Side-chain swaps in a minibinder against an Alteromonadales PEP-CTERM protein

The surface covered by the binder combined exposed aromatic rings with a charged loop bearing arginine and aspartate. It belonged to a PEP-CTERM protein-sorting domain-containing protein from Alteromonadales, and the 74-residue minibinder met it with two helices and a loop. All structures and outcomes here were computed predictions, untested by experiment.

Target sequence: MKQFFLKGVIASFALAISAGANAGLIGVWGNSTPFATPIQNAGHTFVNVNSATTLEELDTLEQVWLIRRDGDADLNNYVLNGGTLVTEWSGASWAVNSMSMLEADDSFGFASRTSVTFTQEGIDLGFTTNLPNPYSNEGATEFFRSFTGIGEGVDIIATANGYNVGIAGSYGLGNVVALGWDWVDTNALNPMNQLLVNDITGLSFSPKGVPEPGTLVIFALSLIGLASRKFKR

Starting binder: SEIEDTEIAVAFFEENVEKYKRKREKVRAGGSAGTPEDPWDEGLTVEQVTQLISIYKRFLAEARAKLAKLRAAQ

This is the structural model for those sequences.
């Protein structure tokens, strides 16, 4: 009887490990230490990345989270190559302002004791699968990046206190989820952190449909960009 | 008001520039940037703290420019 229970526990642990390996790699750039356990609890593999991480290494990652940092040219190319970028607070300004990954203007915002509301577009990506809507984290929305001048190909996915605090869209072959609020400072003991991580790691982007003539031109331009990078060896 | 909110943002960014300058000196001396208020800063390197200072300085300049425009429009 005890050997039967031990074998059952070992099998369950092996399944959890296999599920984590199959769910892909999540790279965290910046204040990464708080996310290792929540990412592993969500069934994914945590990878610490930074400016020393090469493009080849980045290209193995399912998502990269840019947490309160500026990225670099390799991270920009990771997204162009089909990577998914998710930002926290100042990372949104790098993605939107510095790299122009999404057509929008960003600025700072301030609101005391507000909550984040996901739009239908945010829900369609997978937000509120685990999180309530609205979700409240008193530290998460005090200072934020807000977005205006939203381009045609950019979705508003989250709002707080009347401001657009989350936008998403494609960039090259990849996806950008620019979250402008402070979600690294959420209390590690707050169960809302785990629910947020579960939703972010579970984000889903619709595959592109049948190519249109304009889509083929965009794809060709992306290939030209990739060839140009080879000249920088 | 928008002016008052922008003044709060300027003060916040000024405070964080100075806070992270102090944290950088602590890390240079072999200490940690982590505190009970900011435990997430534990393990930051001098280079990472320097990048955070640069980010806060950039946002400070943005907030000051916004405040000047708002005051000029009064």
């Amino acid at each position: 009887m005890k050997q039967f229970f031990l074998k059952g526990v070992i099998a369950s642990f092996a399944l959890a490990i296999s599920a984590g390996a199959n769910a892909g790699l999540i790279g965290v750039w910046g204040n990464s230490t708080p996310f290792a356990t929540p990412i592993q609890n969500a069934g994914h593999t945590f990878v610490n990345v930074n400016s020393a991480t090469t493009l080849e290494e980045l290209d193995t990652l399912e998502q990269v989270w840019l947490i309160r940092r500026d990225g670099d040219a390799d991270l920009n190319n990771y997204v162009l190559n089909g990577g998914t970028l998710v930002t926290e607070w100042s990372g949104a300004s790098w993605a939107v302002n510095s790299m122009s990954m999404l057509e929008a203007d960003d600025s700072f915002g301030f609101a005391s004791r507000t909550s984040v509301t996901f739009t239908q577009e945010g829900i369609d990506l997978g937000f509120t699968t685990n999180l309530p809507n609205p979700y409240s984290n008193e530290g998460a929305t005090e200072f934020f990046r807000s977005f205006t001048g939203i381009g045609e190909g950019v979705d508003i996915i989250a709002t707080a206190n009347g401001y657009n605090v989350g936008i998403a869209g494609s960039y090259g072959l990849g996806n950008v989820v620019a979250l402008g609020w402070d979600w690294v400072d959420t209390n590690a003991l707050n169960p809302m952190n785990q629910l947020l991580v579960n939703d972010i790691t579970g984000l889903s982007f619709s595959p592109k449909g049948v190519p249109e003539p304009g889509t083929l031109v965009i794809f060709a331009l992306s290939l030209i960009g990739l060839a140009s990078r080879k000249f920088k060896r | 008001s928008e002016i008052e909110d922008t003044e709060i943002a300027v003060a916040f960014f000024e405070e964080n520039v100075e806070k992270y300058k102090r944290k950088r000196e602590k890390v240079r001396a072999g200490g940690s940037a982590g505190t009970p208020e900011d435990p997430w800063d534990e393990g930051l390197t001098v280079e990472q703290v320097t990048q955070l200072i640069s980010i806060y300085k950039r946002f400070l300049a943005e907030a000051r420019a916004k405040l000047a425009k708002l005051r000029a429009a009064q």

Each mutant was compared with the reference, the best design up to that point, initially the starting binder. Residues belong to the binder unless marked as the target's.

The first mutant carried Y56W and R58K in helix 2, where Tyr56 lay against target Trp89 and Arg58 formed a salt bridge with target Asp70. It ranked far lower and had no reliable placement on the target. The larger ring may have crowded its site, or lysine may have paired less well with the aspartate.

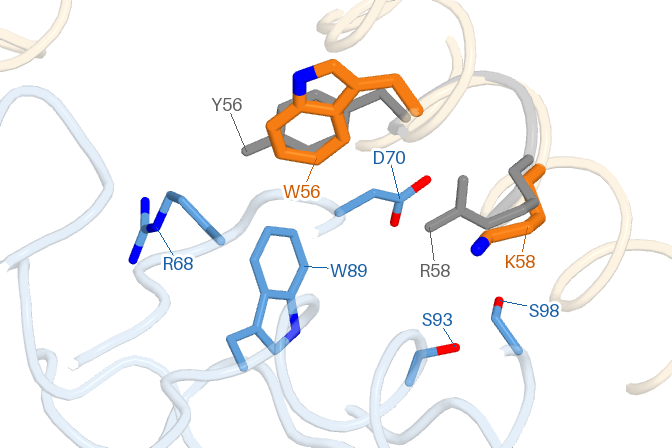
Y56W and R58K near target Asp70 and Trp89, with old side chains gray, new ones orange and target residues blue. These views use one predicted model apiece and draw its polar contacts as dashes; the discussion ignores those that don't recur across predictions.

F12I, F13K and R58E replaced the helix 1 rings resting on target Phe143 and Trp89, respectively, and the arginine paired with target Asp70. Predicted affinity decreased sharply, and the binding position became uncertain. Lost aromatic packing and an acid facing another acid were both plausible causes.

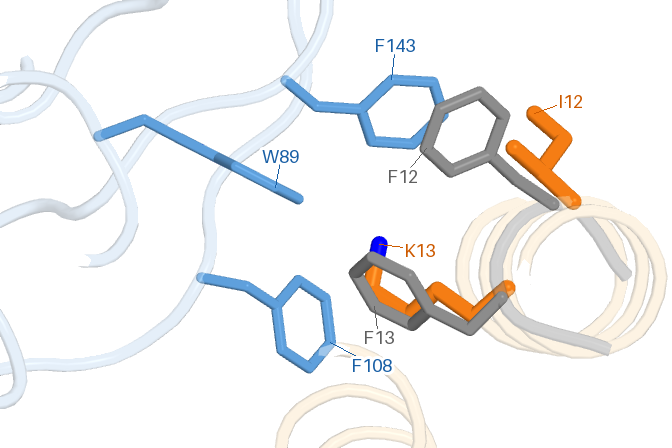
F13K and F12I, overlaid on the reference pose, with target Trp89, Phe108 and Phe143.

D5N altered a helix 1 aspartate lying against target Phe110, and L44I a loop leucine that grazed target Asn31 and Arg69. The pair was computed to be favorable and became the reference. Asn5 stayed on the ring and Ile44 only brushed the arginine, while Gln51 and Ile55 gained packing with target Asp70, and Glu62 with target Ser107. A neutral amide may have suited the aromatic surface better than a charge, though neither swap was tested alone.

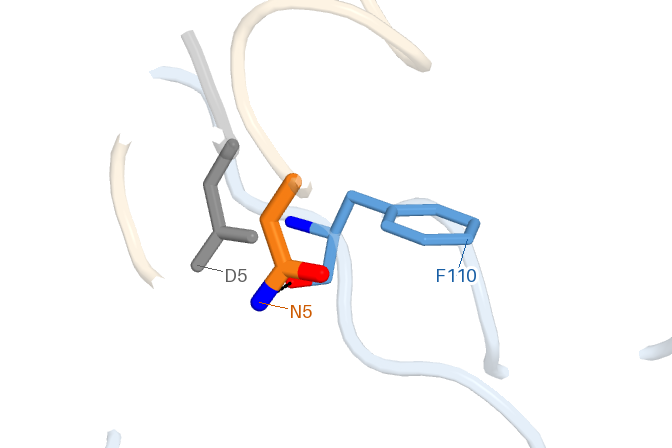
D5N beside target Phe110.

A9I, F12L and E62D came next. Ala9 had touched target Phe108, and Phe12 target Phe143. In helix 2, Glu62 had lain against target Ser107 and Phe108, hydrogen-bonded to the latter's backbone and paired with target Arg145. The mutant ranked much lower, with no dependable pose. Isoleucine may have been too bulky, leucine a poor substitute for a ring, or aspartate too short.

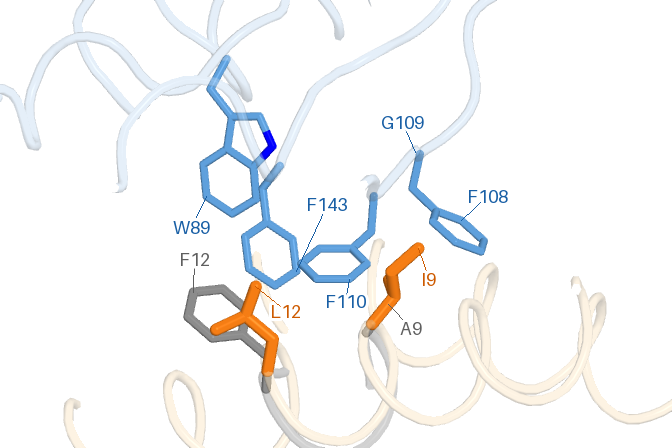
A9I and F12L, overlaid on the reference pose, with target Phe108, Phe110 and Phe143.

Q48D and Q51N shortened two helix 2 residues: Gln48, which skimmed target Arg69, and Gln51, which touched target Asp70 and hydrogen-bonded to its backbone. Predicted affinity increased, and both swaps were kept. Asp48 formed a salt bridge with target Arg69 and touched target Gly30. Asn51 kept the backbone bond, added a bond to the side chain of target Asp70 and lay against target Arg69. The shorter groups seemed to match this charged loop better. Elsewhere, Trp40 and Asp41 gained hydrogen bonds to target Asn31, while helix 1 lost some packing.

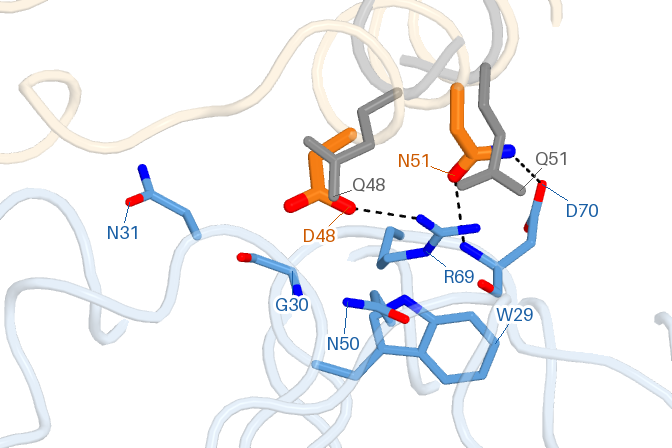
Q51N and Q48D with target Gly30, Arg69 and Asp70.

G43E replaced a loop glycine in faint contact with target Thr33, and F59L a helix 2 ring nestled among target Trp89, Ser90, Ser93 and Arg145. The ranking was essentially unchanged, so the reference stayed. Glu43 hydrogen-bonded to the threonine, whereas Leu59 reached only the tryptophan. A gain at one site may have offset a loss at the other.

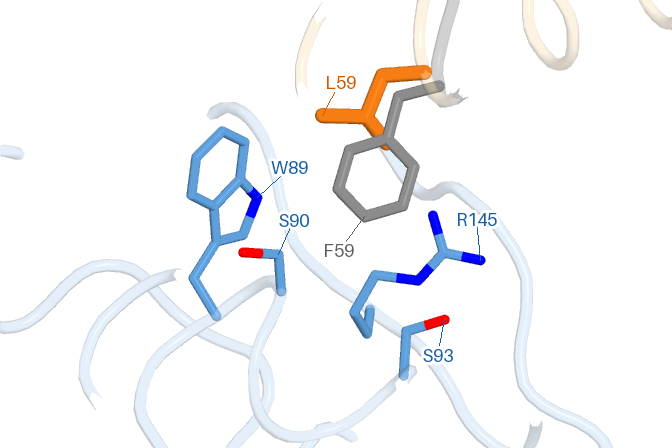
F59L among target Trp89, Ser90, Ser93 and Arg145.

A9S, P36E and I44L changed an alanine touching target Phe108 and Phe143, plus two loop residues without lasting target contacts. This mutant ranked higher and became the reference. Ser9 retained only the contact with target Phe108, Glu36 found no steady partner, and the restored Leu44 settled against target Asn31. Ile8 regained target Phe110, and the Glu42 backbone bonded to target Thr33. The loop may have been better seated, but no single swap could be credited.

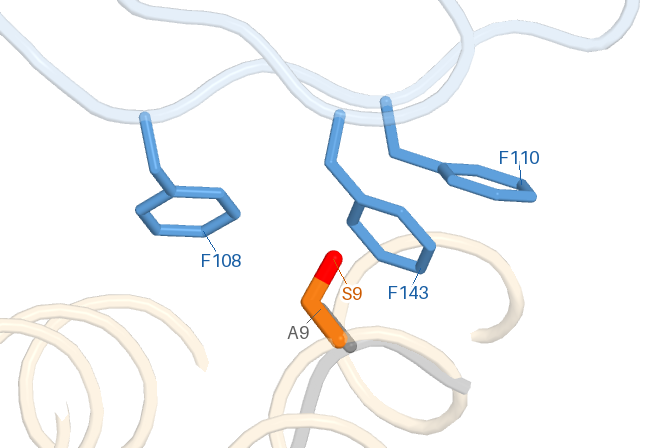
A9S near target Phe108, Phe110 and Phe143.

E42A and N51D involved that backbone-bonded loop glutamate and the asparagine hydrogen-bonded to target Arg69 and Asp70. Together they were expected to reduce affinity greatly. Ala42 merely brushed target Thr33, Asp51 hardly reached target Arg69, and Glu47 lost its bonds to target Ser51 and Arg69. Repulsion between Asp51 and target Asp70 may have unsettled the network.

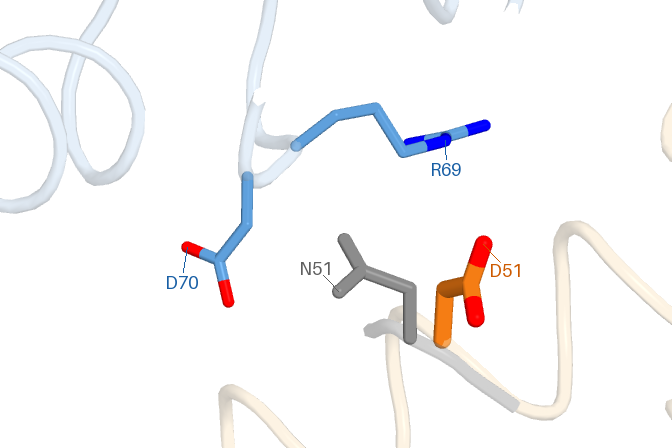
N51D beside target Arg69 and Asp70.

E47L, N51P and R58N all fell in helix 2. Glu47 had bonded to target Ser51 and Arg69, Asn51 to target Arg69 and Asp70, and Arg58 to that same aspartate. The combination was computed to be strongly unfavorable, and no trustworthy complex emerged. Removing these polar groups probably hurt, and proline may also have distorted the helix.

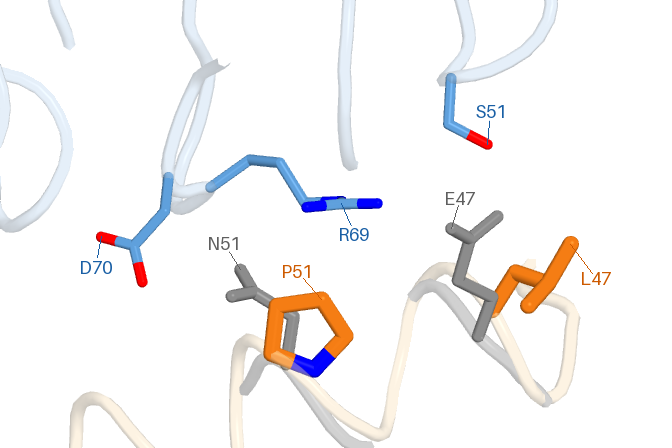
N51P and E47L, overlaid on the reference pose, with target Ser51, Arg69 and Asp70.

F13E and P39A replaced a ring now resting on target Phe108 and a loop proline that grazed target Leu189. A large decrease in predicted affinity followed. The binder shifted, leaving Glu13 just touching target Arg145, Ala39 without a steady partner, and Asn5 and Ile8 off target Phe110. A charge likely suited the aromatic patch poorly.

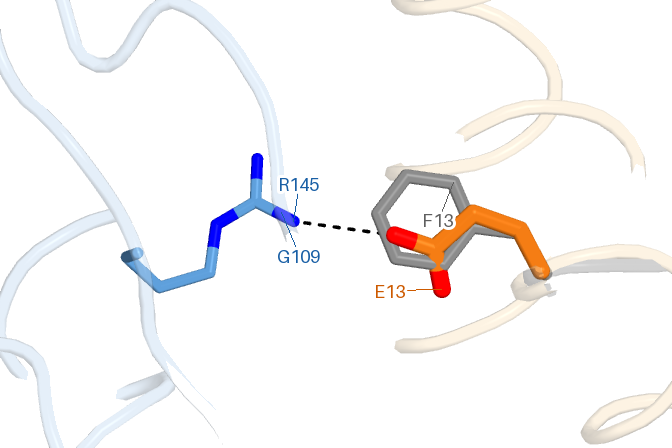
F13E near target Gly109 and Arg145, with the reference binder overlaid on the mutant's pose.

In I55N with R58L, the old isoleucine had lain against target Arg69, Asp70 and Ser90, and the arginine had paired with target Asp70. The mutant ranked far lower. Asn55 kept only the serine, to which it hydrogen-bonded, Leu58 made no lasting contact, and Asn51 lost its bond to target Arg69. The new hydrogen bond apparently could not repay the lost packing and salt bridge.

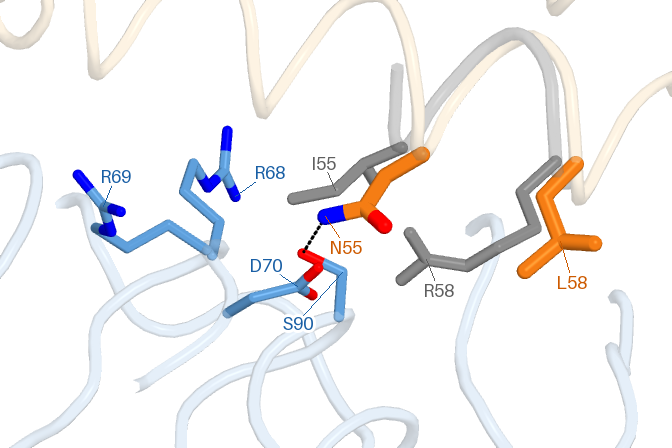
I55N and R58L with target Arg69, Asp70 and Ser90.

F13R and D48Q exchanged the ring on target Phe108 and the acid paired with target Arg69. Predicted affinity fell steeply, and the new contacts could not be assigned. Both swaps made the binder more positive, perhaps a poor match for the target's arginines.

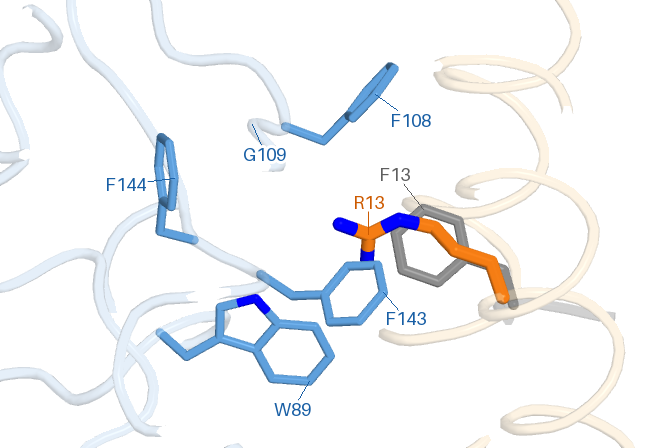
F13R, overlaid on the reference pose, with target Trp89, Phe108 and Phe143.

D41H, E47Q and I55H changed the loop aspartate bonded to target Asn31, the glutamate bonded to target Ser51 and Arg69, and the isoleucine against target Arg69, Asp70 and Ser90. They were computed to be highly unfavorable. The pose was unresolved, so lost charge pairing and an ill-fitting ring at position 55 were only possible explanations.

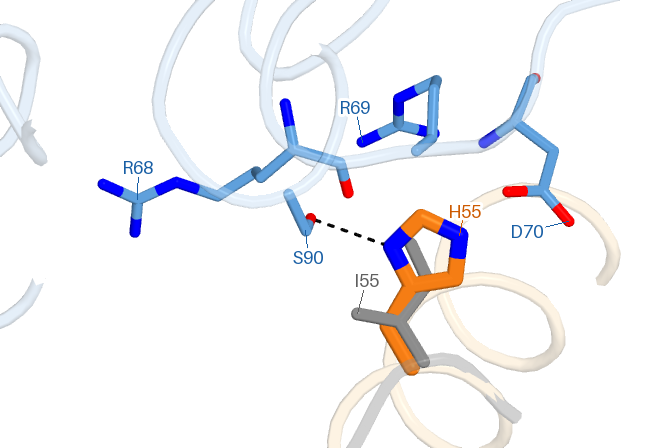
I55H, overlaid on the reference pose, with target Arg69, Asp70 and Ser90.

G43Q and E62W replaced the glycine skimming target Thr33 and the glutamate engaging target Ser107, Phe108 and Arg145. The pair was expected to reduce affinity substantially. Gln43 lay against the threonine and Trp62 preserved the packing, but the salt bridge to target Arg145 and the bond to the backbone of target Phe108 were gone. Packing alone therefore seemed insufficient at position 62.

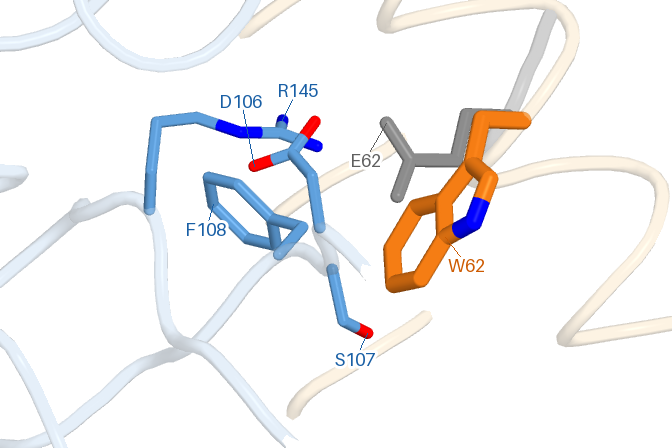
E62W with target Ser107, Phe108 and Arg145.

W40L and L52N altered the loop tryptophan lying on target Asp185, with its backbone bonded to target Asn31, and the helix 2 leucine against target Arg68. This mutant ranked much lower. Leu40 kept the backbone bond and touched target Pro34 and Val184, while Asn52 hydrogen-bonded to target Arg69. However, Glu42 and Leu44 lost contacts and Glu47 its salt bridge, suggesting that the original side chains had helped position their neighbors.

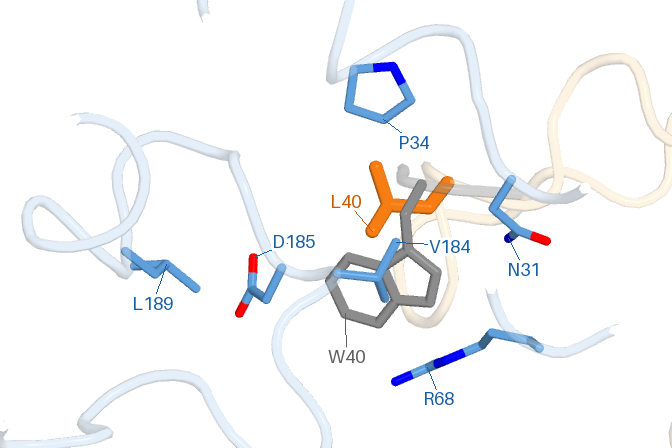
W40L among target Asn31, Pro34, Val184 and Asp185.

N5Y, F13Y and R58W changed residues that had contacted target Phe110, Phe108 and Asp70, respectively. Predicted affinity dropped greatly, with no credible binding arrangement. Tryptophan could not supply the salt bridge, and the tyrosines may have crowded the aromatic patch.

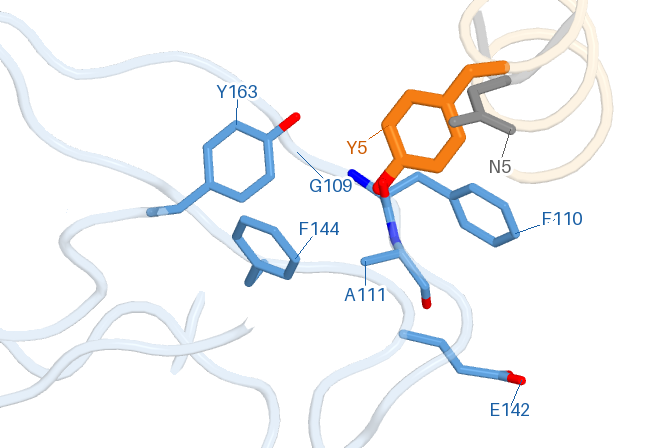
N5Y, overlaid on the reference pose, with target Phe110, Phe144 and Tyr163.

The best design overall was the reference established by A9S, P36E and I44L. It differed from the start by D5N, A9S, P36E, Q48D and Q51N, ranked far higher and had a confidently predicted interface.

Final binder: SEIENTEISVAFFEENVEKYKRKREKVRAGGSAGTEEDPWDEGLTVEDVTNLISIYKRFLAEARAKLAKLRAAQ

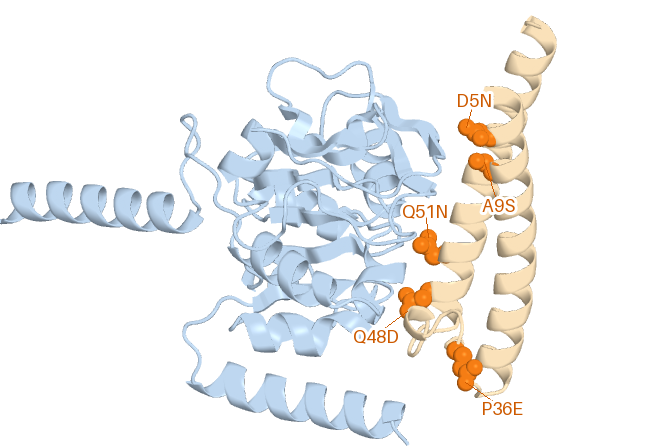
The whole final complex, with the target pale blue, the binder pale orange and side chains differing from the start as orange spheres.

Against target Phe108, Phe110 and Phe143, the predictions favored an uncharged helix 1 face, with Asn5, a small residue at 9 and phenylalanines at 12 and 13. Around target Arg69 and Asp70, they favored acids at 47 and 48, a short neutral amide at 51, nonpolar Ile55 and positive Arg58. Glu62 supplied the partner for target Arg145, Tyr56 and Phe59 covered target Trp89, and Trp40 and Leu52 added further packing. Leucine at 59 was tolerated alongside G43E.

Because every mutant combined swaps, these preferences remained inferences. The predictions argued against charge at 13, an acid or proline at 51, polar residues at 55, and any tested replacement of Arg58 or Glu62.